# Designing a minibinder against a bacterial RNA phosphodiesterase

A histidine lies among arginines and lysines at the site considered here, on the RNA 2',3'-cyclic phosphodiesterase of Marinobacter. All structures and binding effects below were computed, and none was measured.

Target: MPRLFFGLEIPEAVKASLLQMKTQVAGARWQSRGQLHLTLAFLGQVEEPQVALACDLARGVTRAPFELNVQGLGCFGSPESPKILWAGVSPEDQLREFQQNLANRLTNNGFTLKNPSFKPHITISRFRPPTGSVASLLESHRNTSFGTMPVKDFVLFESTPGAGGSVYTVLERFVLPTHTD

Starting minibinder, 67 residues: KRLFSLIVKTESGEKLRFIIVEDDNGKEYPFELVKGESKDDFLDELVEIFPFDDEEYEELLRLLKKL

In the starting model, the binder's third strand ran beside the target loop carrying Lys114 and Pro116. Its first helix faced target Arg3, Arg29, Phe42, His121 and Arg126, and its second helix reached target Lys83. Each design added mutations to the incumbent, the best binder up to that point.

## Design 1

For P30T with I49A, the predicted outcome was a tighter binder than the starting one. On the binder's third strand, Thr30 kept proline's backbone hydrogen bond to target Lys114. In the first helix, Ile49 had rested against target Phe42, Lys114 and Asn115, whereas alanine only grazed the loop. Binder Val47 gained contact with target Lys83. Less bulk may have let the helix settle, although either mutation could have been responsible. Both were carried forward.

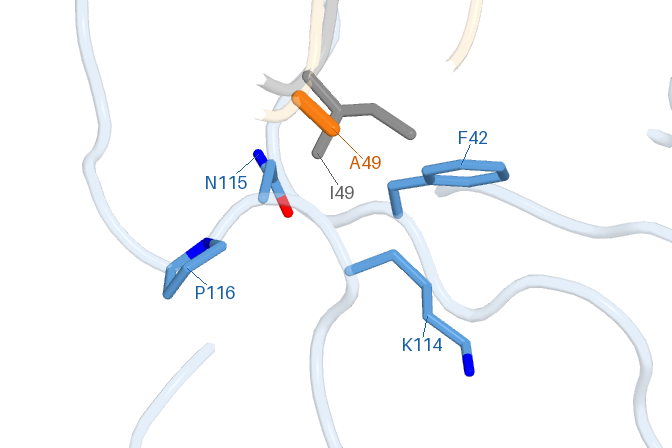
I49A beside target Phe42, Lys114, Asn115 and Pro116, with the old side chain gray, the new one orange and target residues blue. Throughout, dashed lines are the polar contacts of just the one model drawn; a bond that most other predictions lack is treated as absent in the text.

## Design 2

With E45M and E48Q, both in the first helix, predicted engagement of the target waned. Binder Glu45 had formed a salt bridge with target Arg3, which methionine merely brushed. Binder Glu48 had hydrogen-bonded to target His121 and Thr123 and paired with Arg126, whereas glutamine bonded to Thr39 instead. Removing two negative charges from this basic surface probably outweighed the contacts gained elsewhere.

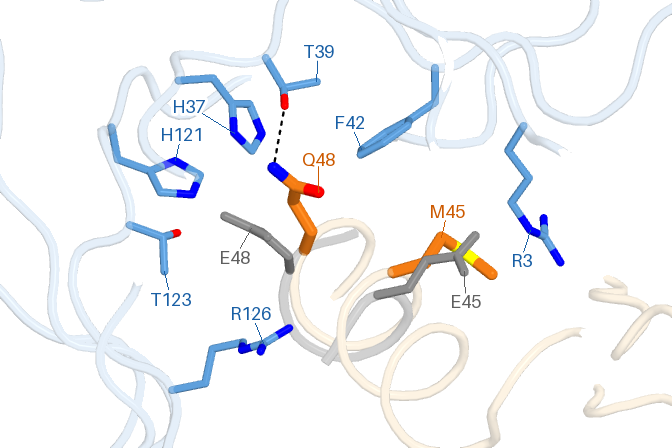
E48Q and E45M near target Arg3, Thr39, His121, Thr123 and Arg126.

## Design 3

D41N and E48M were predicted to make the binder far looser than the incumbent. No reliable pose emerged. In the first helix, Asp41 had paired with target Arg29, and Glu48 had held target His121, Thr123 and Arg126. Neither replacement was charged, and methionine was a poor substitute for a hydrogen-bond acceptor, which plausibly explained the loss.

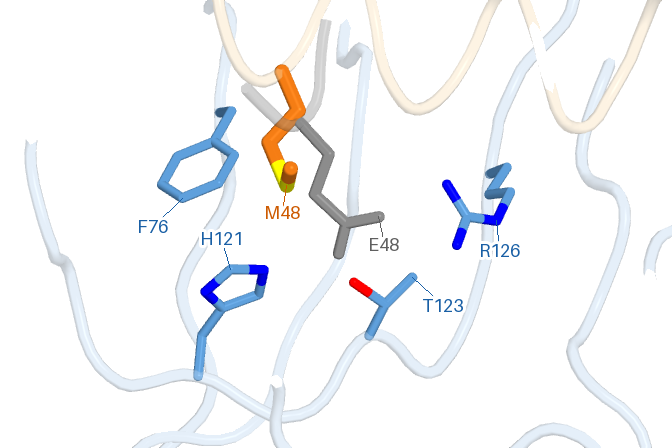
E48M, laid onto the earlier design's pose, with target Phe76, His121, Thr123 and Arg126.

## Design 4

For E37R with E48S, the computed outcome was a much looser binder. The pose itself changed. Binder Glu37, in the loop before the first helix, had paired with target Arg3; arginine, bearing the same charge as that partner, found no steady contact. Binder Ser48, short and neutral, lost the glutamate's network and only skimmed target Pro161, Gly162 and Ala163.

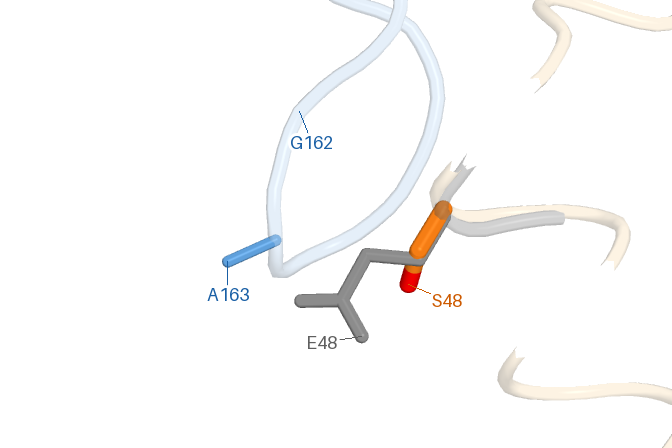
E48S with target Gly162 and Ala163, the old binder laid onto the new pose.

## Design 5

Modelled engagement weakened with Y29F and F31R, both on the third strand. Binder Tyr29 had lain against target Thr112 and Pro116, and phenylalanine kept only the latter. Binder Phe31 had packed against target Lys114, but arginine made no lasting contact, perhaps repelled by the lysine. The pose shifted, breaking the backbone bond from binder Thr30 to that same residue.

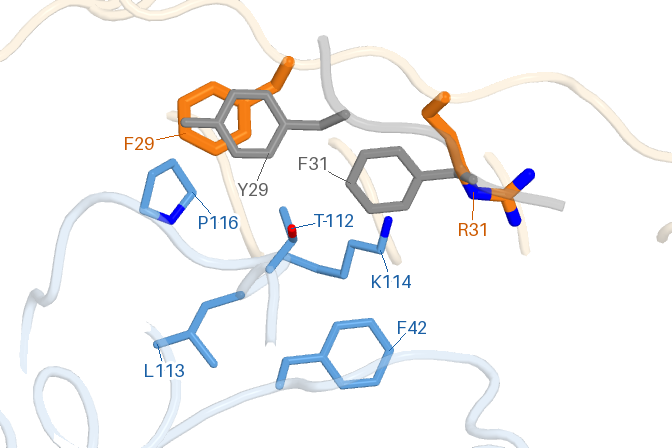
Y29F and F31R near target Phe42, Thr112, Lys114 and Pro116.

## Design 6

Y29F and D41Y were expected to leave the binder looser than the incumbent. Binder Phe29 now touched target Thr112, Leu113 and Lys114. Binder Tyr41 gave up the aspartate's salt bridge to target Arg29, instead hydrogen-bonding to Ser159 and lying along Thr160, Pro161 and Ser166. These contacts apparently did not repay the lost charge, the missing hydroxyl at position 29, or both.

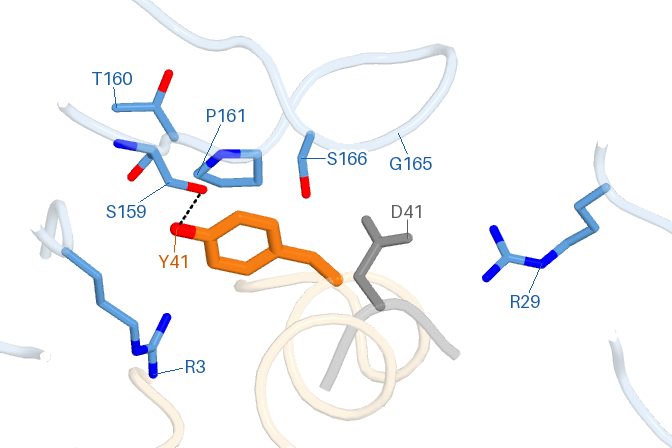
D41Y with target Arg29, Ser159, Thr160, Pro161 and Ser166.

## Design 7

For F31V with A49V, the prediction was a looser binder. Binder Val31 still touched target Lys114, and Val49 pressed on target Phe42 and Pro116, where alanine had made only light contact with the loop. However, binder Tyr29 lost target Thr112, and binder Asp40 no longer packed against target Arg128. Shrinking one side chain while enlarging another may have disturbed the seating.

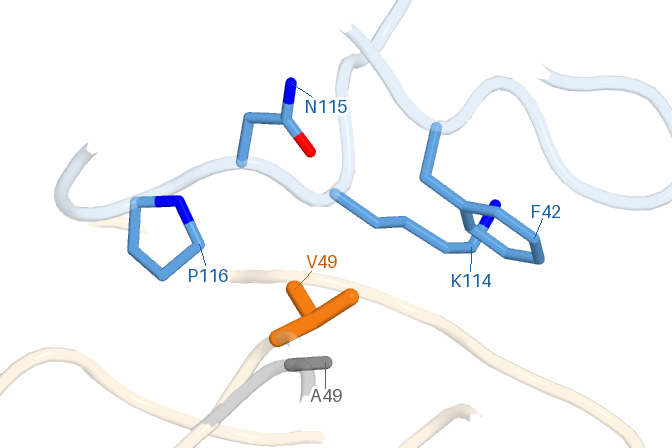
A49V with target Phe42, Lys114, Asn115 and Pro116.

## Design 8

Predicted engagement declined with T30V and A49I. Binder Val30 preserved the backbone bond to target Lys114. The restored Ile49 again packed against target Phe42, Lys114 and Asn115, while binder Tyr29 lost target Thr112, as in the previous design. This suggested crowding at position 49, though the loss of threonine's hydroxyl could also have mattered.

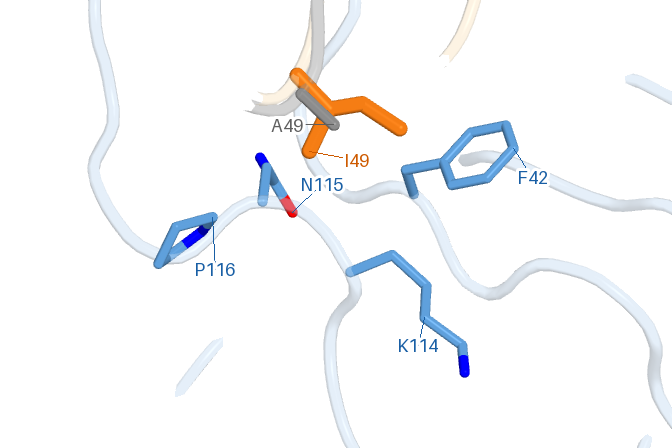
A49I with target Phe42, Lys114, Asn115 and Pro116.

## Design 9

E37Q and F50M were predicted to make the binder tighter than the incumbent. Binder Gln37 replaced the salt bridge to target Arg3 with a hydrogen bond and stayed against Pro161. In the loop after the first helix, Met50 covered target Pro116 as phenylalanine had. Such similar contacts did not explain the gain, but a charge at position 37 appeared dispensable. Both mutations were carried forward.

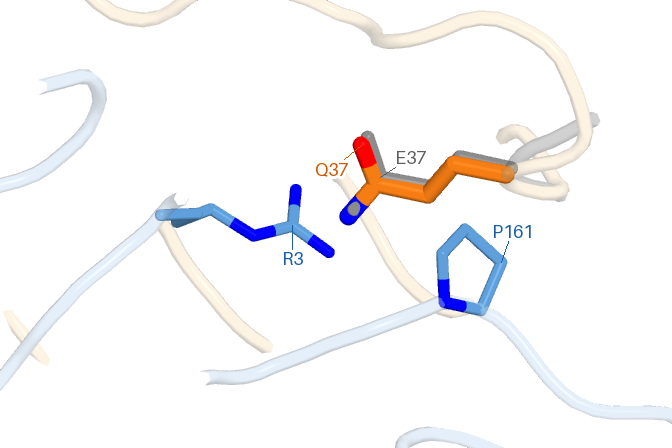
E37Q with target Arg3 and Pro161.

## Design 10

For F31A with E45D, the modelled outcome was a far looser binder. No dependable pose was found. In the incumbent, binder Phe31 had packed against target Phe42 and Lys114, while Glu45 had touched Phe42 and paired with Arg3. Alanine removed the ring, and aspartate kept the charge but shortened its reach, so the target's Phe42 may have lost two partners at once.

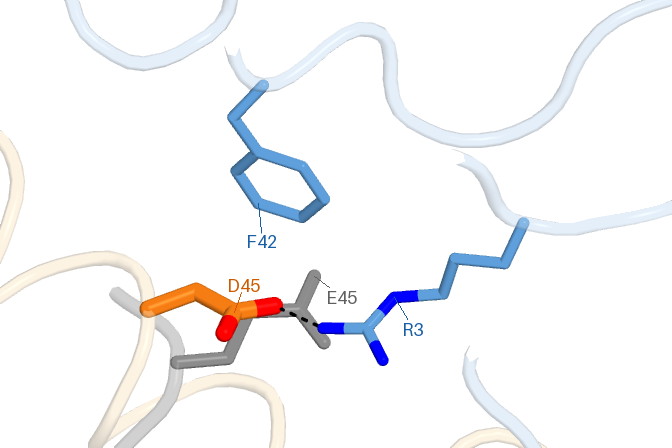
E45D with target Arg3 and Phe42.

## Design 11

Computed engagement fell with D44E and A49R, both in the first helix. Binder Glu44 retained the aspartate's salt bridge to target Arg29 and its contact with Arg126. Binder Arg49 reached further onto target Phe42 than alanine had, but brought a positive charge close to Arg126, a likely source of repulsion. Binder Gln37 also lost its hydrogen bond to target Arg3.

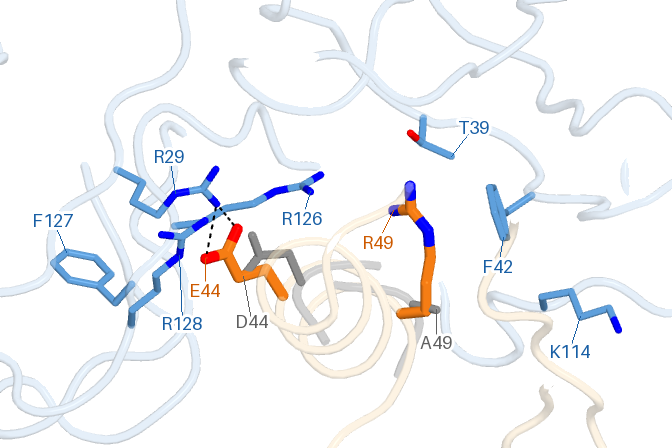
D44E and A49R near target Arg29, Phe42, Lys114 and Arg126.

## Design 12

F31L and F52L were expected to make the binder much looser than the incumbent. The complex had no trustworthy pose. Binder Phe52, in the loop before the second helix, had only grazed target Lys83, whereas Phe31 had been seated against target Phe42 and Lys114. Losing the flat ring at position 31 was therefore the likelier cause, though it was not tested alone.

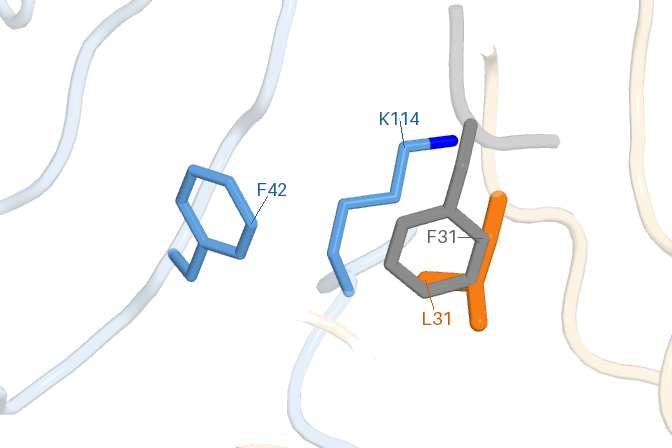
F31L with target Phe42 and Lys114.

## Design 13

For D44S with F52L, the predicted outcome was a tighter binder. Binder Ser44 exchanged the salt bridge to target Arg29 for a hydrogen bond and remained against Arg126. Binder Leu52 formed a backbone hydrogen bond to target Lys83, previously just a glancing contact. Binder Asp41 gained a salt bridge to target Arg126, perhaps admitted by the smaller, neutral serine. Although binder Gln37 and Glu48 lost their hydrogen bonds to target Arg3 and His121, respectively, this design became the incumbent.

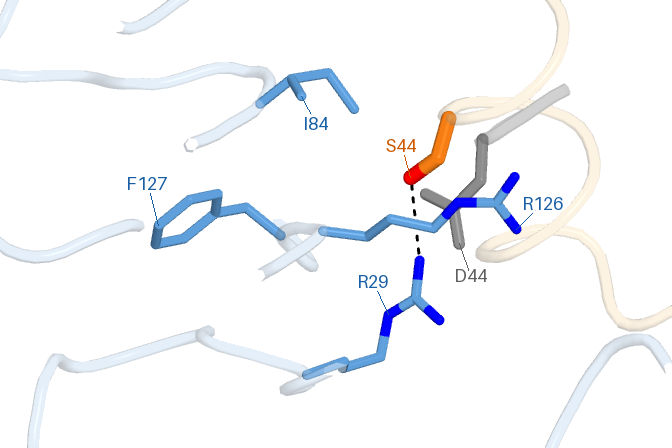
D44S with target Arg29, Ile84, Arg126 and Phe127.

## Design 14

Predicted engagement dropped sharply with T30F and G36L. No credible pose remained. Binder Thr30 had supplied the backbone bond to target Lys114, and Gly36, in the loop after the third strand, had lightly touched target Pro161. Either bulky replacement might have crowded the interface, or the loop might have needed glycine's flexibility.

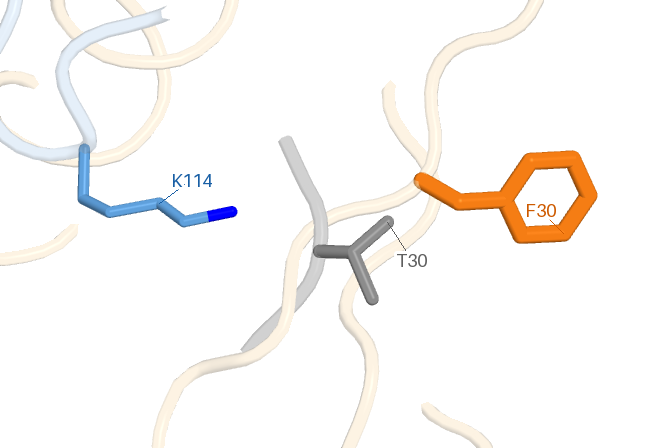
T30F, laid onto the earlier design's pose, with target Lys114.

## Design 15

D41N and L52I were predicted to leave the binder far looser than the incumbent. The pose could not be assigned with confidence. Binder Asp41 had bridged target Arg29 and Arg126, which neutral asparagine could not do electrostatically. Isoleucine's branching near the main chain may also have disturbed the backbone bond from binder Leu52 to target Lys83. Both designs containing D41N had lost their pose, pointing toward the charge without isolating it.

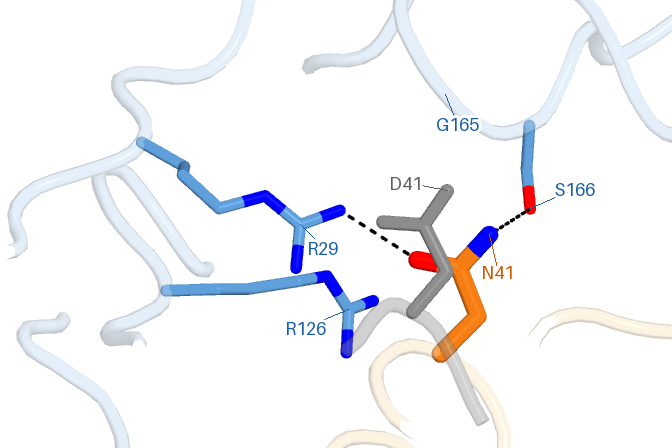
D41N with target Arg29, Arg126, Gly165 and Ser166.

## Design 16

For T30V with Q37V, the computed outcome was a looser binder. Binder Val30 kept the backbone bond to target Lys114, and Val37 touched target Pro161 as glutamine had. Binder Glu45 lost its packing against target Phe42. These small changes explained little, although both mutations replaced polar groups with hydrophobic ones.

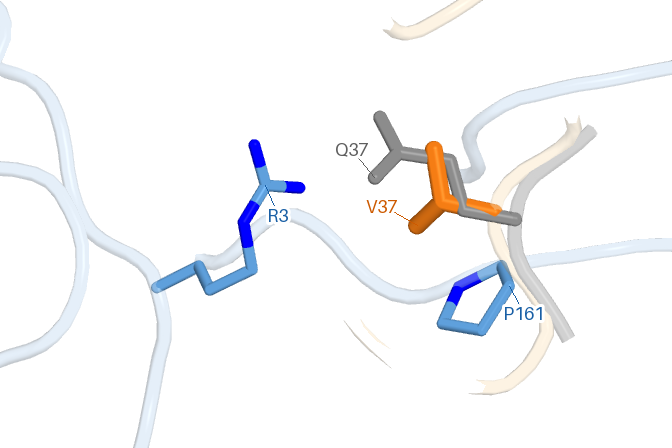
Q37V with target Arg3 and Pro161.

## The resulting binder

Design 13 was the best overall, combining P30T, E37Q, D44S, I49A, F50M and F52L. It was predicted to bind far better than the starting design, with a confidently modelled interface.

Final sequence: KRLFSLIVKTESGEKLRFIIVEDDNGKEYTFELVKGQSKDDFLSELVEAMPLDDEEYEELLRLLKKL

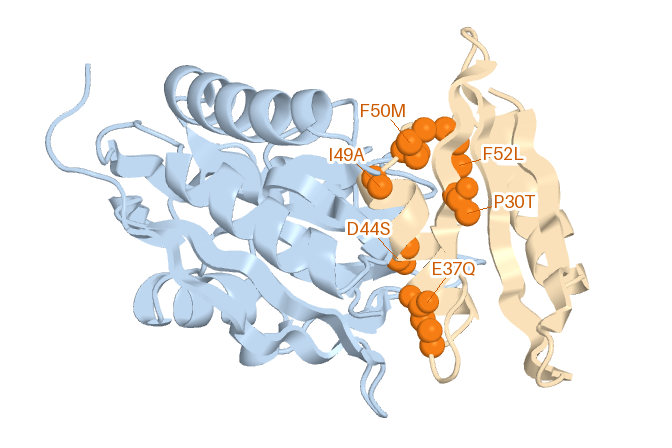
The final complex, with the target pale blue, the binder pale orange and side chains that differ from the start as orange spheres.

## What the target asked of a binder

Because mutations came in pairs, these preferences were inferred. The predictions favored acids at three positions on the binder's first helix: Asp41 for target Arg29 and Arg126, Glu45 for Arg3, and Glu48 for Thr123 and Arg126. Not every salt bridge was needed, since the best binder had neutral, polar Gln37 and Ser44.

Along the target's loop, they favored binder Tyr29 against Thr112 and Pro116, Thr30 with its backbone bonded to Lys114, and aromatic Phe31 against Phe42 and Lys114. Small Ala49 suited the space beside target Phe42, Met50 covered Pro116, and Leu52 offered its backbone to Lys83.

The changes to avoid, by the same predictions, were neutralizing or shortening the three acids, removing the ring at position 31, enlarging position 49, adding bulk at positions 30 and 36 together, and bringing arginine to this already positive surface.